The target was SdhE, a bacterial FAD assembly factor that helps attach the flavin cofactor to succinate dehydrogenase. Its binding site was a largely helical surface on which hydrophobic side chains lay among charged ones, with further residues contributed by loops.

Target sequence: MSNLDSKAKLRWACRRGMLELDVLLRPFVDEAYDALTDNDKAIFQRLLTADDPDLFAWFMGHEKCEDAELDYMVKTILNRVRV

The binder was a 126-residue nanobody (VHH) with this starting sequence: QVQLVESGGGLVQPGGSLRLSCVASGFTFSSYTYSIMGWFRQAPGKEREGLSRIVLIIYAYTSYSDSVKGRFTISRDNAKNTVYLQMNSLKPEDTAVYYCARRVIDFERGTIYDYWGQGTQVTVSS

Co-folded model of the target and the binder:
Amino acid sequence: MSNLDSKAKLRWACRRGMLELDVLLRPFVDEAYDALTDNDKAIFQRLLTADDPDLFAWFMGHEKCEDAELDYMVKTILNRVRV
Amino acid sequence: QVQLVESGGGLVQPGGSLRLSCVASGFTFSSYTYSIMGWFRQAPGKEREGLSRIVLIIYAYTSYSDSVKGRFTISRDNAKNTVYLQMNSLKPEDTAVYYCARRVIDFERGTIYDYWGQGTQVTVSS
């Protein structure tokens, strides 16, 4: 119950007003999220509370995220892009 | 190199239907790429308006502007590298040049590349 309910909520939270974020976040939730540690899952959930312009600037490398945990998660997500 | 070619425009009566096609070359829809296809239109004397977008990933994921929601449907055929816009219940205010566009997001370089088709005229005449 909780895993299925939590994943549905994560998919909903990954639906942003900015589709450019959806192309990155939805595959991560579908393909990589379940394998994260509990701590990394919590960091990911906190990352999703950031505003769309900040998230996109961090993912594009236009701005550095000053929060070390969020910056780590940004890099973790981007590590999948190269493959 | 990337090319987008629209077809299916024409003259139609109010209440009628048209199906636009956008054939892509220089890339495939079936490969995992961080990109979005979309339909836009521009009427004379107006700014270009976004109508519908579809995300090119494993799952189809679509959005629509309020002006066309419920009347227009975007879809894709990955095998043919084609995106469609099914337009139903057409109104005179839908008269415009319709454009297909692709946005490619390069997360490694931190850049966005936008590609546009030539446009196809849709005229809804009462």

Residues are numbered sequentially along each chain, not by an antibody scheme. All structures and outcomes were computed, and none was tested experimentally.

In the starting model, binder CDR1 residues Y32, Y34 and I36 lay against target L19, E20, V23, L24, P27 and V81. CDR2 met the target between R15 and P27, while CDR3 reached from target E20 to the region around F56, F59, M60 and H62. Each candidate was compared with the baseline, the best design up to that point, which was initially the starting design.

The first candidate, I36E+G110D, was predicted to bind far more weakly. Binder I36 had rested against target L19, E20 and V23, and the backbone of G110 in CDR3 had hydrogen-bonded to target H62. No reliable pose was obtained after the edits. A carboxylate beside target E20 may have been repelled, and the loss of glycine may have strained the loop, but the two effects could not be separated.

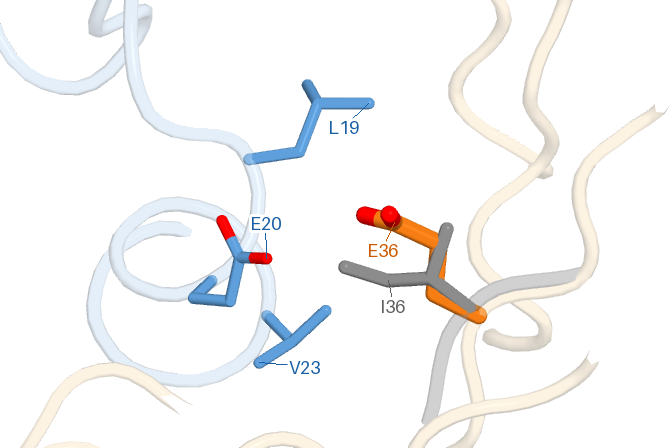
I36E laid onto the baseline pose, with the old side chain in gray, the new one in orange and target L19, E20 and V23 in blue. Only one of the repeated predictions is pictured each time, with dashes for its possible hydrogen bonds; the text goes by what most predictions agree on, which may be fewer bonds.

Y34L+F107M was computed to be strongly unfavorable. Binder F107 in CDR3 had occupied a hydrophobic patch formed by target V23, L24, F59, M60, L78 and V81, part of which binder Y34 also covered. The candidate could not be placed with confidence. Replacing both rings with smaller side chains probably left the patch poorly filled.

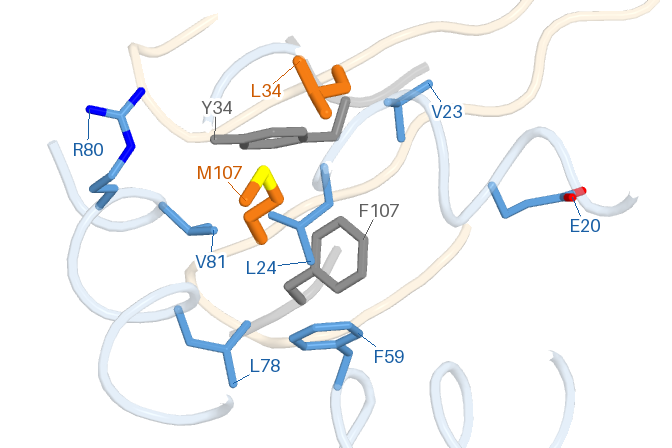
Y34L+F107M on the baseline pose, with target residues including V23, L24, F59, L78 and V81.

The CDR2 pair R53F+Y61K was expected to reduce affinity sharply. Binder R53 had touched target L19, and Y61 had lain across target D22 and R26. The new contacts were too uncertain to assign. Removing a positive charge near target E20 or adding one near target R26 could each have contributed.

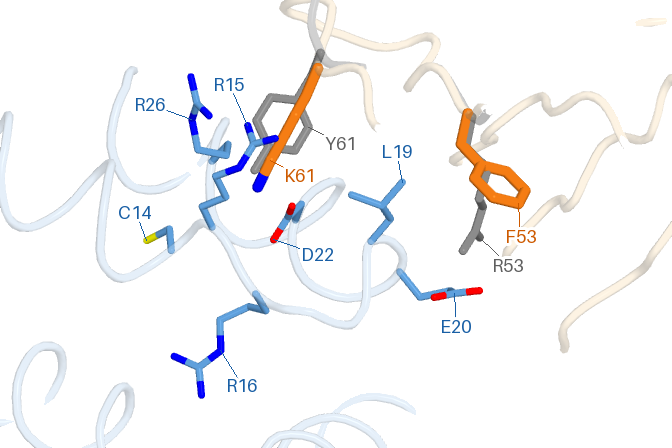
R53F+Y61K on the baseline pose, with target residues including R15, L19, E20, D22 and R26.

With R103K in CDR3, the nanobody was predicted to bind much worse. Binder R103 had packed against target E20 and formed a salt bridge with it, whereas the lysine candidate had no dependable pose. Because the charge was preserved, the result suggested that the reach of arginine and the hydrogen-bonding geometry of its flat guanidinium group mattered here.

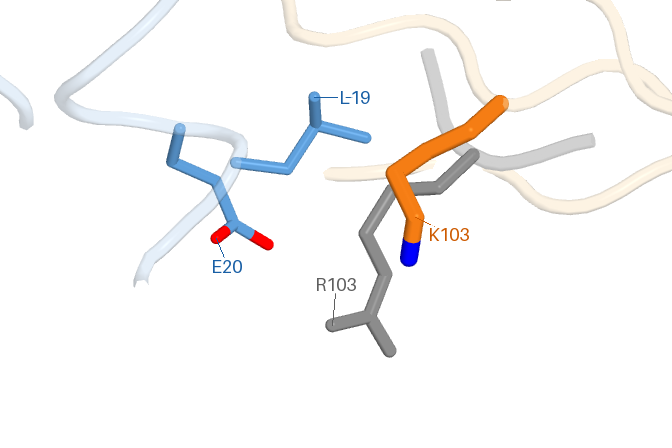
R103K beside target L19 and E20.

D106Y+F107W was computed to be highly unfavorable. Binder D106 had only grazed target M60, while its neighbor F107 had been central to the hydrophobic patch. The model gave no trustworthy arrangement for the edited loop. Tryptophan may have been too bulky for the space that phenylalanine filled, although the new tyrosine could also have been responsible.

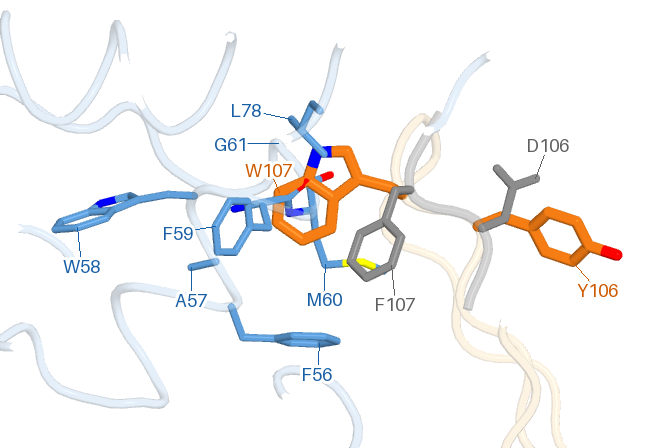
D106Y+F107W on the baseline pose, with target residues including F56, F59, M60 and L78.

Y32W in CDR1 left predicted affinity essentially unchanged and was not kept. Binder Y32 had leaned on target P27, but the tryptophan made no persistent contact with the target. Losing this interaction at no evident cost suggested that the position was peripheral.

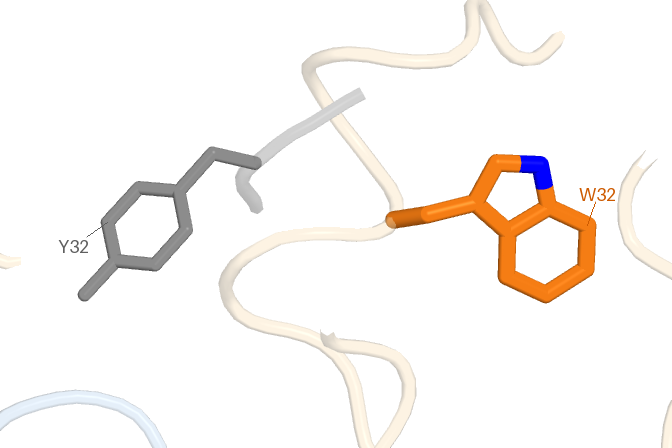
Y32W with the old binder laid onto the new pose and no target residue near enough to draw.

The candidate carrying R53M+E108W was predicted to bind worse. Binder R53 had contacted target L19, and E108 in CDR3 had lacked a stable partner on the target. Neither replacement could be positioned reliably. As with the earlier phenylalanine at position 53, loss of the positive charge was a possible cause, but neither candidate tested that position alone.

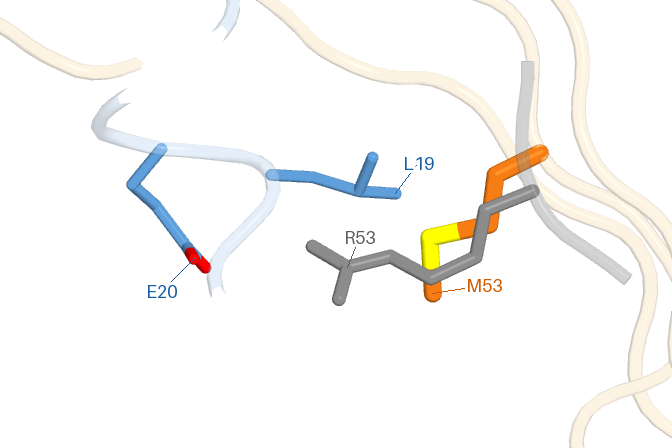
R53M beside target L19 and E20.

I58K in CDR2 was predicted to bind far more tightly and became the baseline. Binder I58 had made only marginal contact with target E31, whereas the lysine formed a salt bridge with it. A flexible, positively charged side chain probably suited this acidic spot better than a branched hydrocarbon. Packing also shifted elsewhere: binder I112 gained contact with target M60, while binder I36 lost target V23 and binder I105 lost target F56.

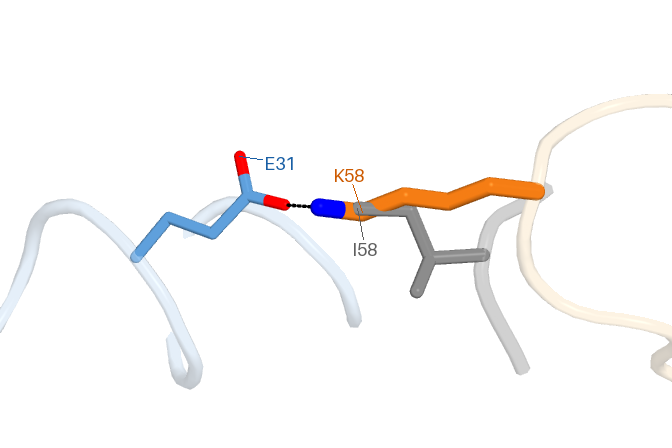
I58K beside target E31.

Added to the K58 baseline, I57L+T62P was expected to reduce affinity. In that baseline, binder I57 lay against target V23, and T62 just brushed target L19. The leucine reached both V23 and P27, the proline had no lasting target contact, and binder I36 regained target V23. These contacts did not account for the loss. Proline may have distorted the CDR2 backbone, but its effect was not isolated.

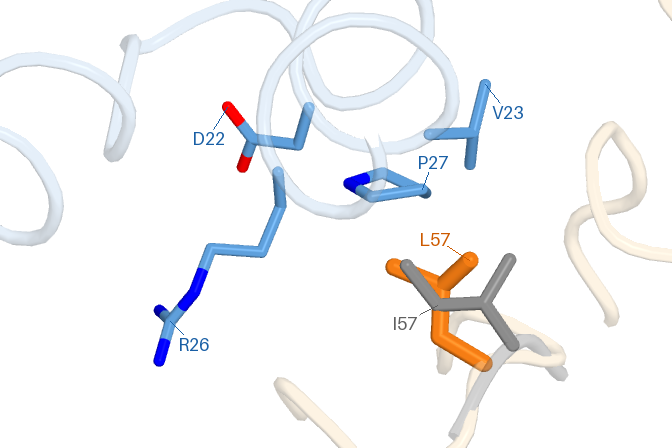
I57L with the old binder laid onto the new pose, near target D22, V23, R26 and P27.

Y61L was computed to be roughly neutral, so the baseline stood. Binder Y61 had covered target D22, R26 and P27. The leucine retained D22 and R26, and nearby binder Y59 picked up contact with R26. The aromatic ring at position 61 therefore appeared dispensable.

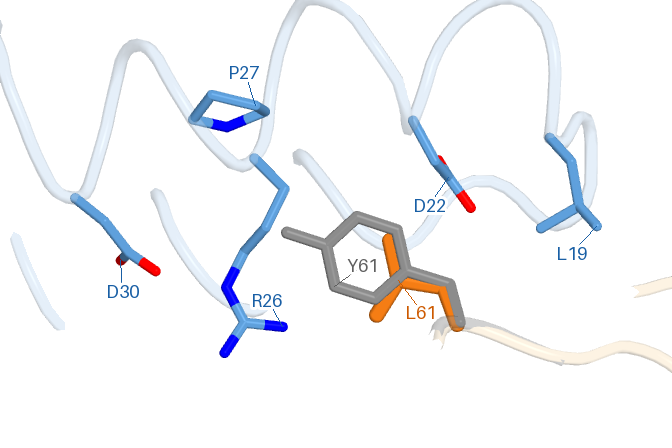
Y61L with target L19, D22, R26, P27 and D30.

Y61L+E108R was predicted to bind better, and both edits joined K58 in the baseline. Binder L61 again contacted target D22 and R26, and binder Y59 again gained R26. Binder E108 had rested against target R82 in the preceding baseline, while R108 scarcely reached it. Since Y61L alone had been neutral, the gain pointed to E108R, at least in combination with L61. The contacts did not explain it, particularly as the edit put a positive charge near a target arginine.

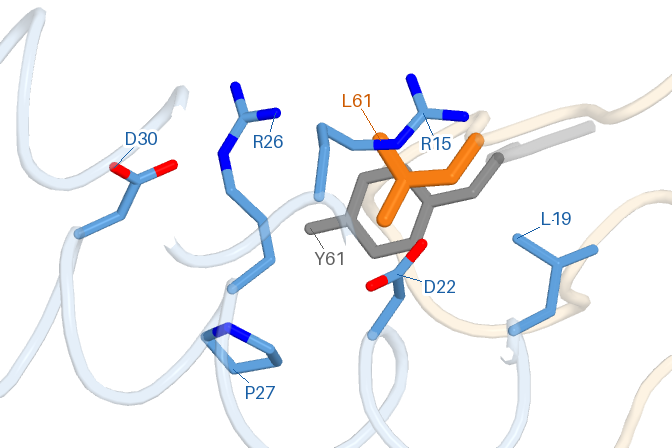
Y61L with target R15, L19, D22, R26, P27 and D30.

Against this baseline, I36L was expected to leave affinity about the same and was not adopted. Isoleucine and leucine both sat against target L19 and E20. This CDR1 position seemed to tolerate a change in branching when size and hydrophobic character were retained.

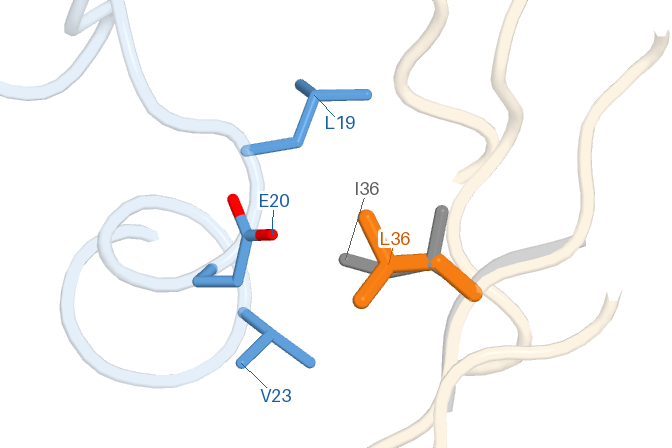
I36L with target L19, E20 and V23.

I36D, at the same position, was predicted to bind much more weakly. The isoleucine's packing with target L19 and E20 gave way to a model with no well-defined pose. Aspartate probably both removed a nonpolar partner for L19 and brought a like charge toward E20. That interpretation fitted the neutral leucine result and the earlier candidate containing I36E.

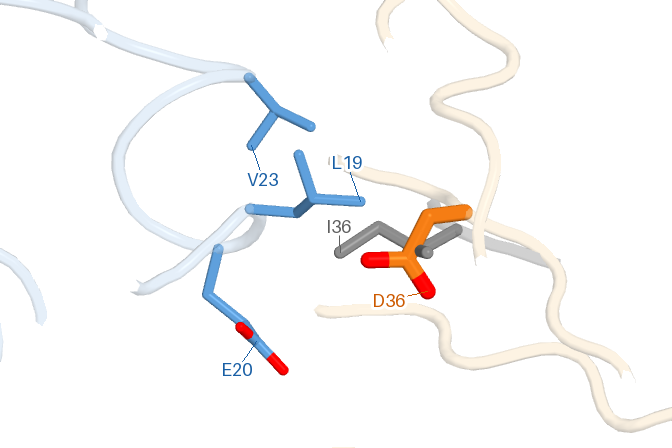
I36D on the baseline pose, with target L19, E20 and V23.

R103E was computed to be very unfavorable. The salt bridge from binder R103 to target E20 was replaced by a close approach of two negative charges. Repulsion was a likely contributor, although the earlier lysine result suggested that losing the arginine was costly even without charge reversal.

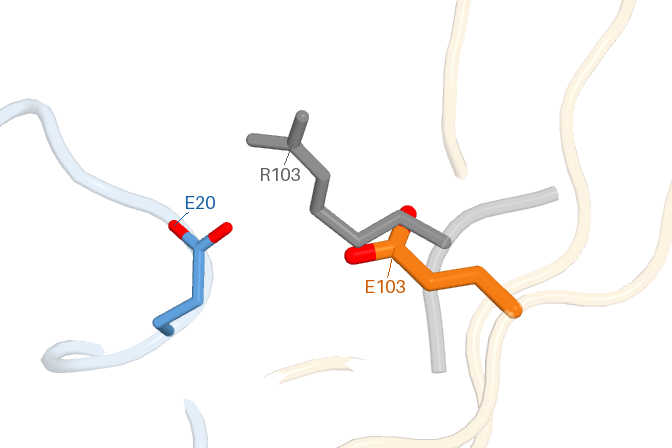
R103E beside target E20.

On its own, Y34L was predicted to bind more weakly. Binder Y34 had spanned target V23, L24 and V81, but the leucine kept only V81, probably because it was too short to bridge the helix and the loop. This edit may thus have contributed to the larger loss with Y34L+F107M, though that comparison used a different baseline.

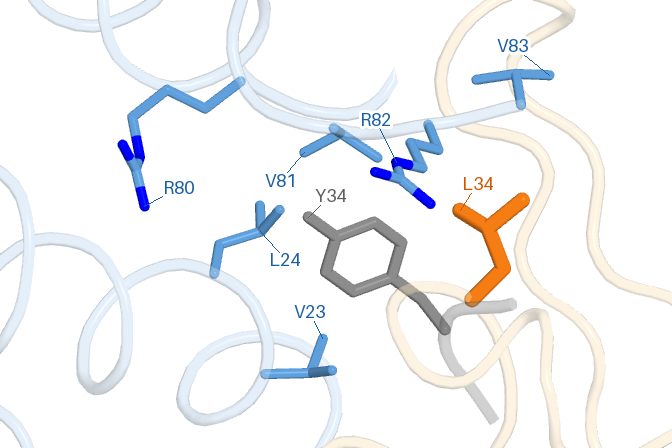
Y34L with target residues including V23, L24 and V81.

Y59W+G110Y was expected to reduce affinity greatly. Binder Y59 in CDR2 had lain along target R26, P27, D30 and E31 and hydrogen-bonded to E31, while the G110 backbone had bonded to target H62. No credible pose emerged for the candidate. Tryptophan lacks the tyrosine hydroxyl, and a large residue at position 110 may not allow the loop shape that glycine does, so either edit could have been the cause.

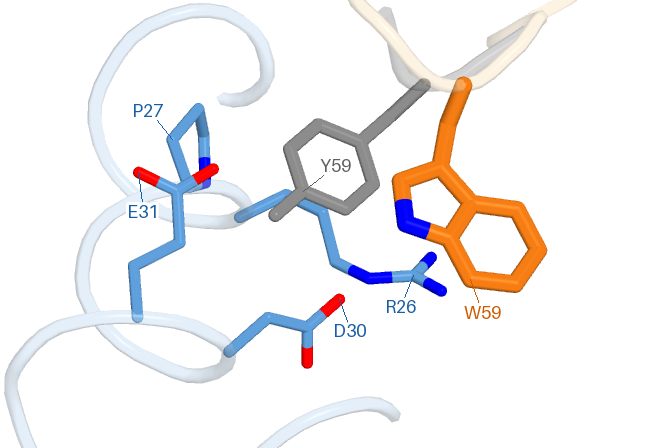
Y59W on the baseline pose, with target R26, P27, D30 and E31.

The best design in the series carried I58K+Y61L+E108R. It was predicted to bind far better than the starting design, and its interface was modelled with moderate confidence.

Final sequence: QVQLVESGGGLVQPGGSLRLSCVASGFTFSSYTYSIMGWFRQAPGKEREGLSRIVLIKYALTSYSDSVKGRFTISRDNAKNTVYLQMNSLKPEDTAVYYCARRVIDFRRGTIYDYWGQGTQVTVSS

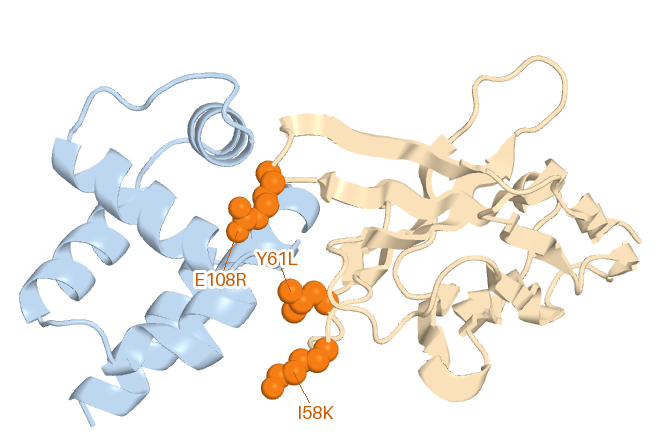
The whole final complex, with the target in pale blue, the binder in pale orange and the side chains that differ from the start as orange spheres.

Overall, the predictions favored a binder that covered the target's hydrophobic surface and met its glutamates with positive charges. The clearest preferences were arginine at binder position 103, opposite target E20, and lysine at 58, opposite target E31. They also favored tyrosine over leucine at 34, spanning target V23, L24 and V81, and isoleucine or leucine at 36, against target L19. Binder F107 on the hydrophobic patch, R53 (salt-bridged to target E20 in the final model), Y59 at target E31 and G110 at target H62 appeared worth retaining, although each was changed only in paired edits. Binder positions 32 and 61 tolerated tryptophan and leucine respectively, and arginine at 108 was favored alongside L61 for no clear structural reason. The predictions argued against acidic residues at 36 or 103, against lysine as a substitute for R103 and, less certainly, against replacing F107 or introducing proline at 62.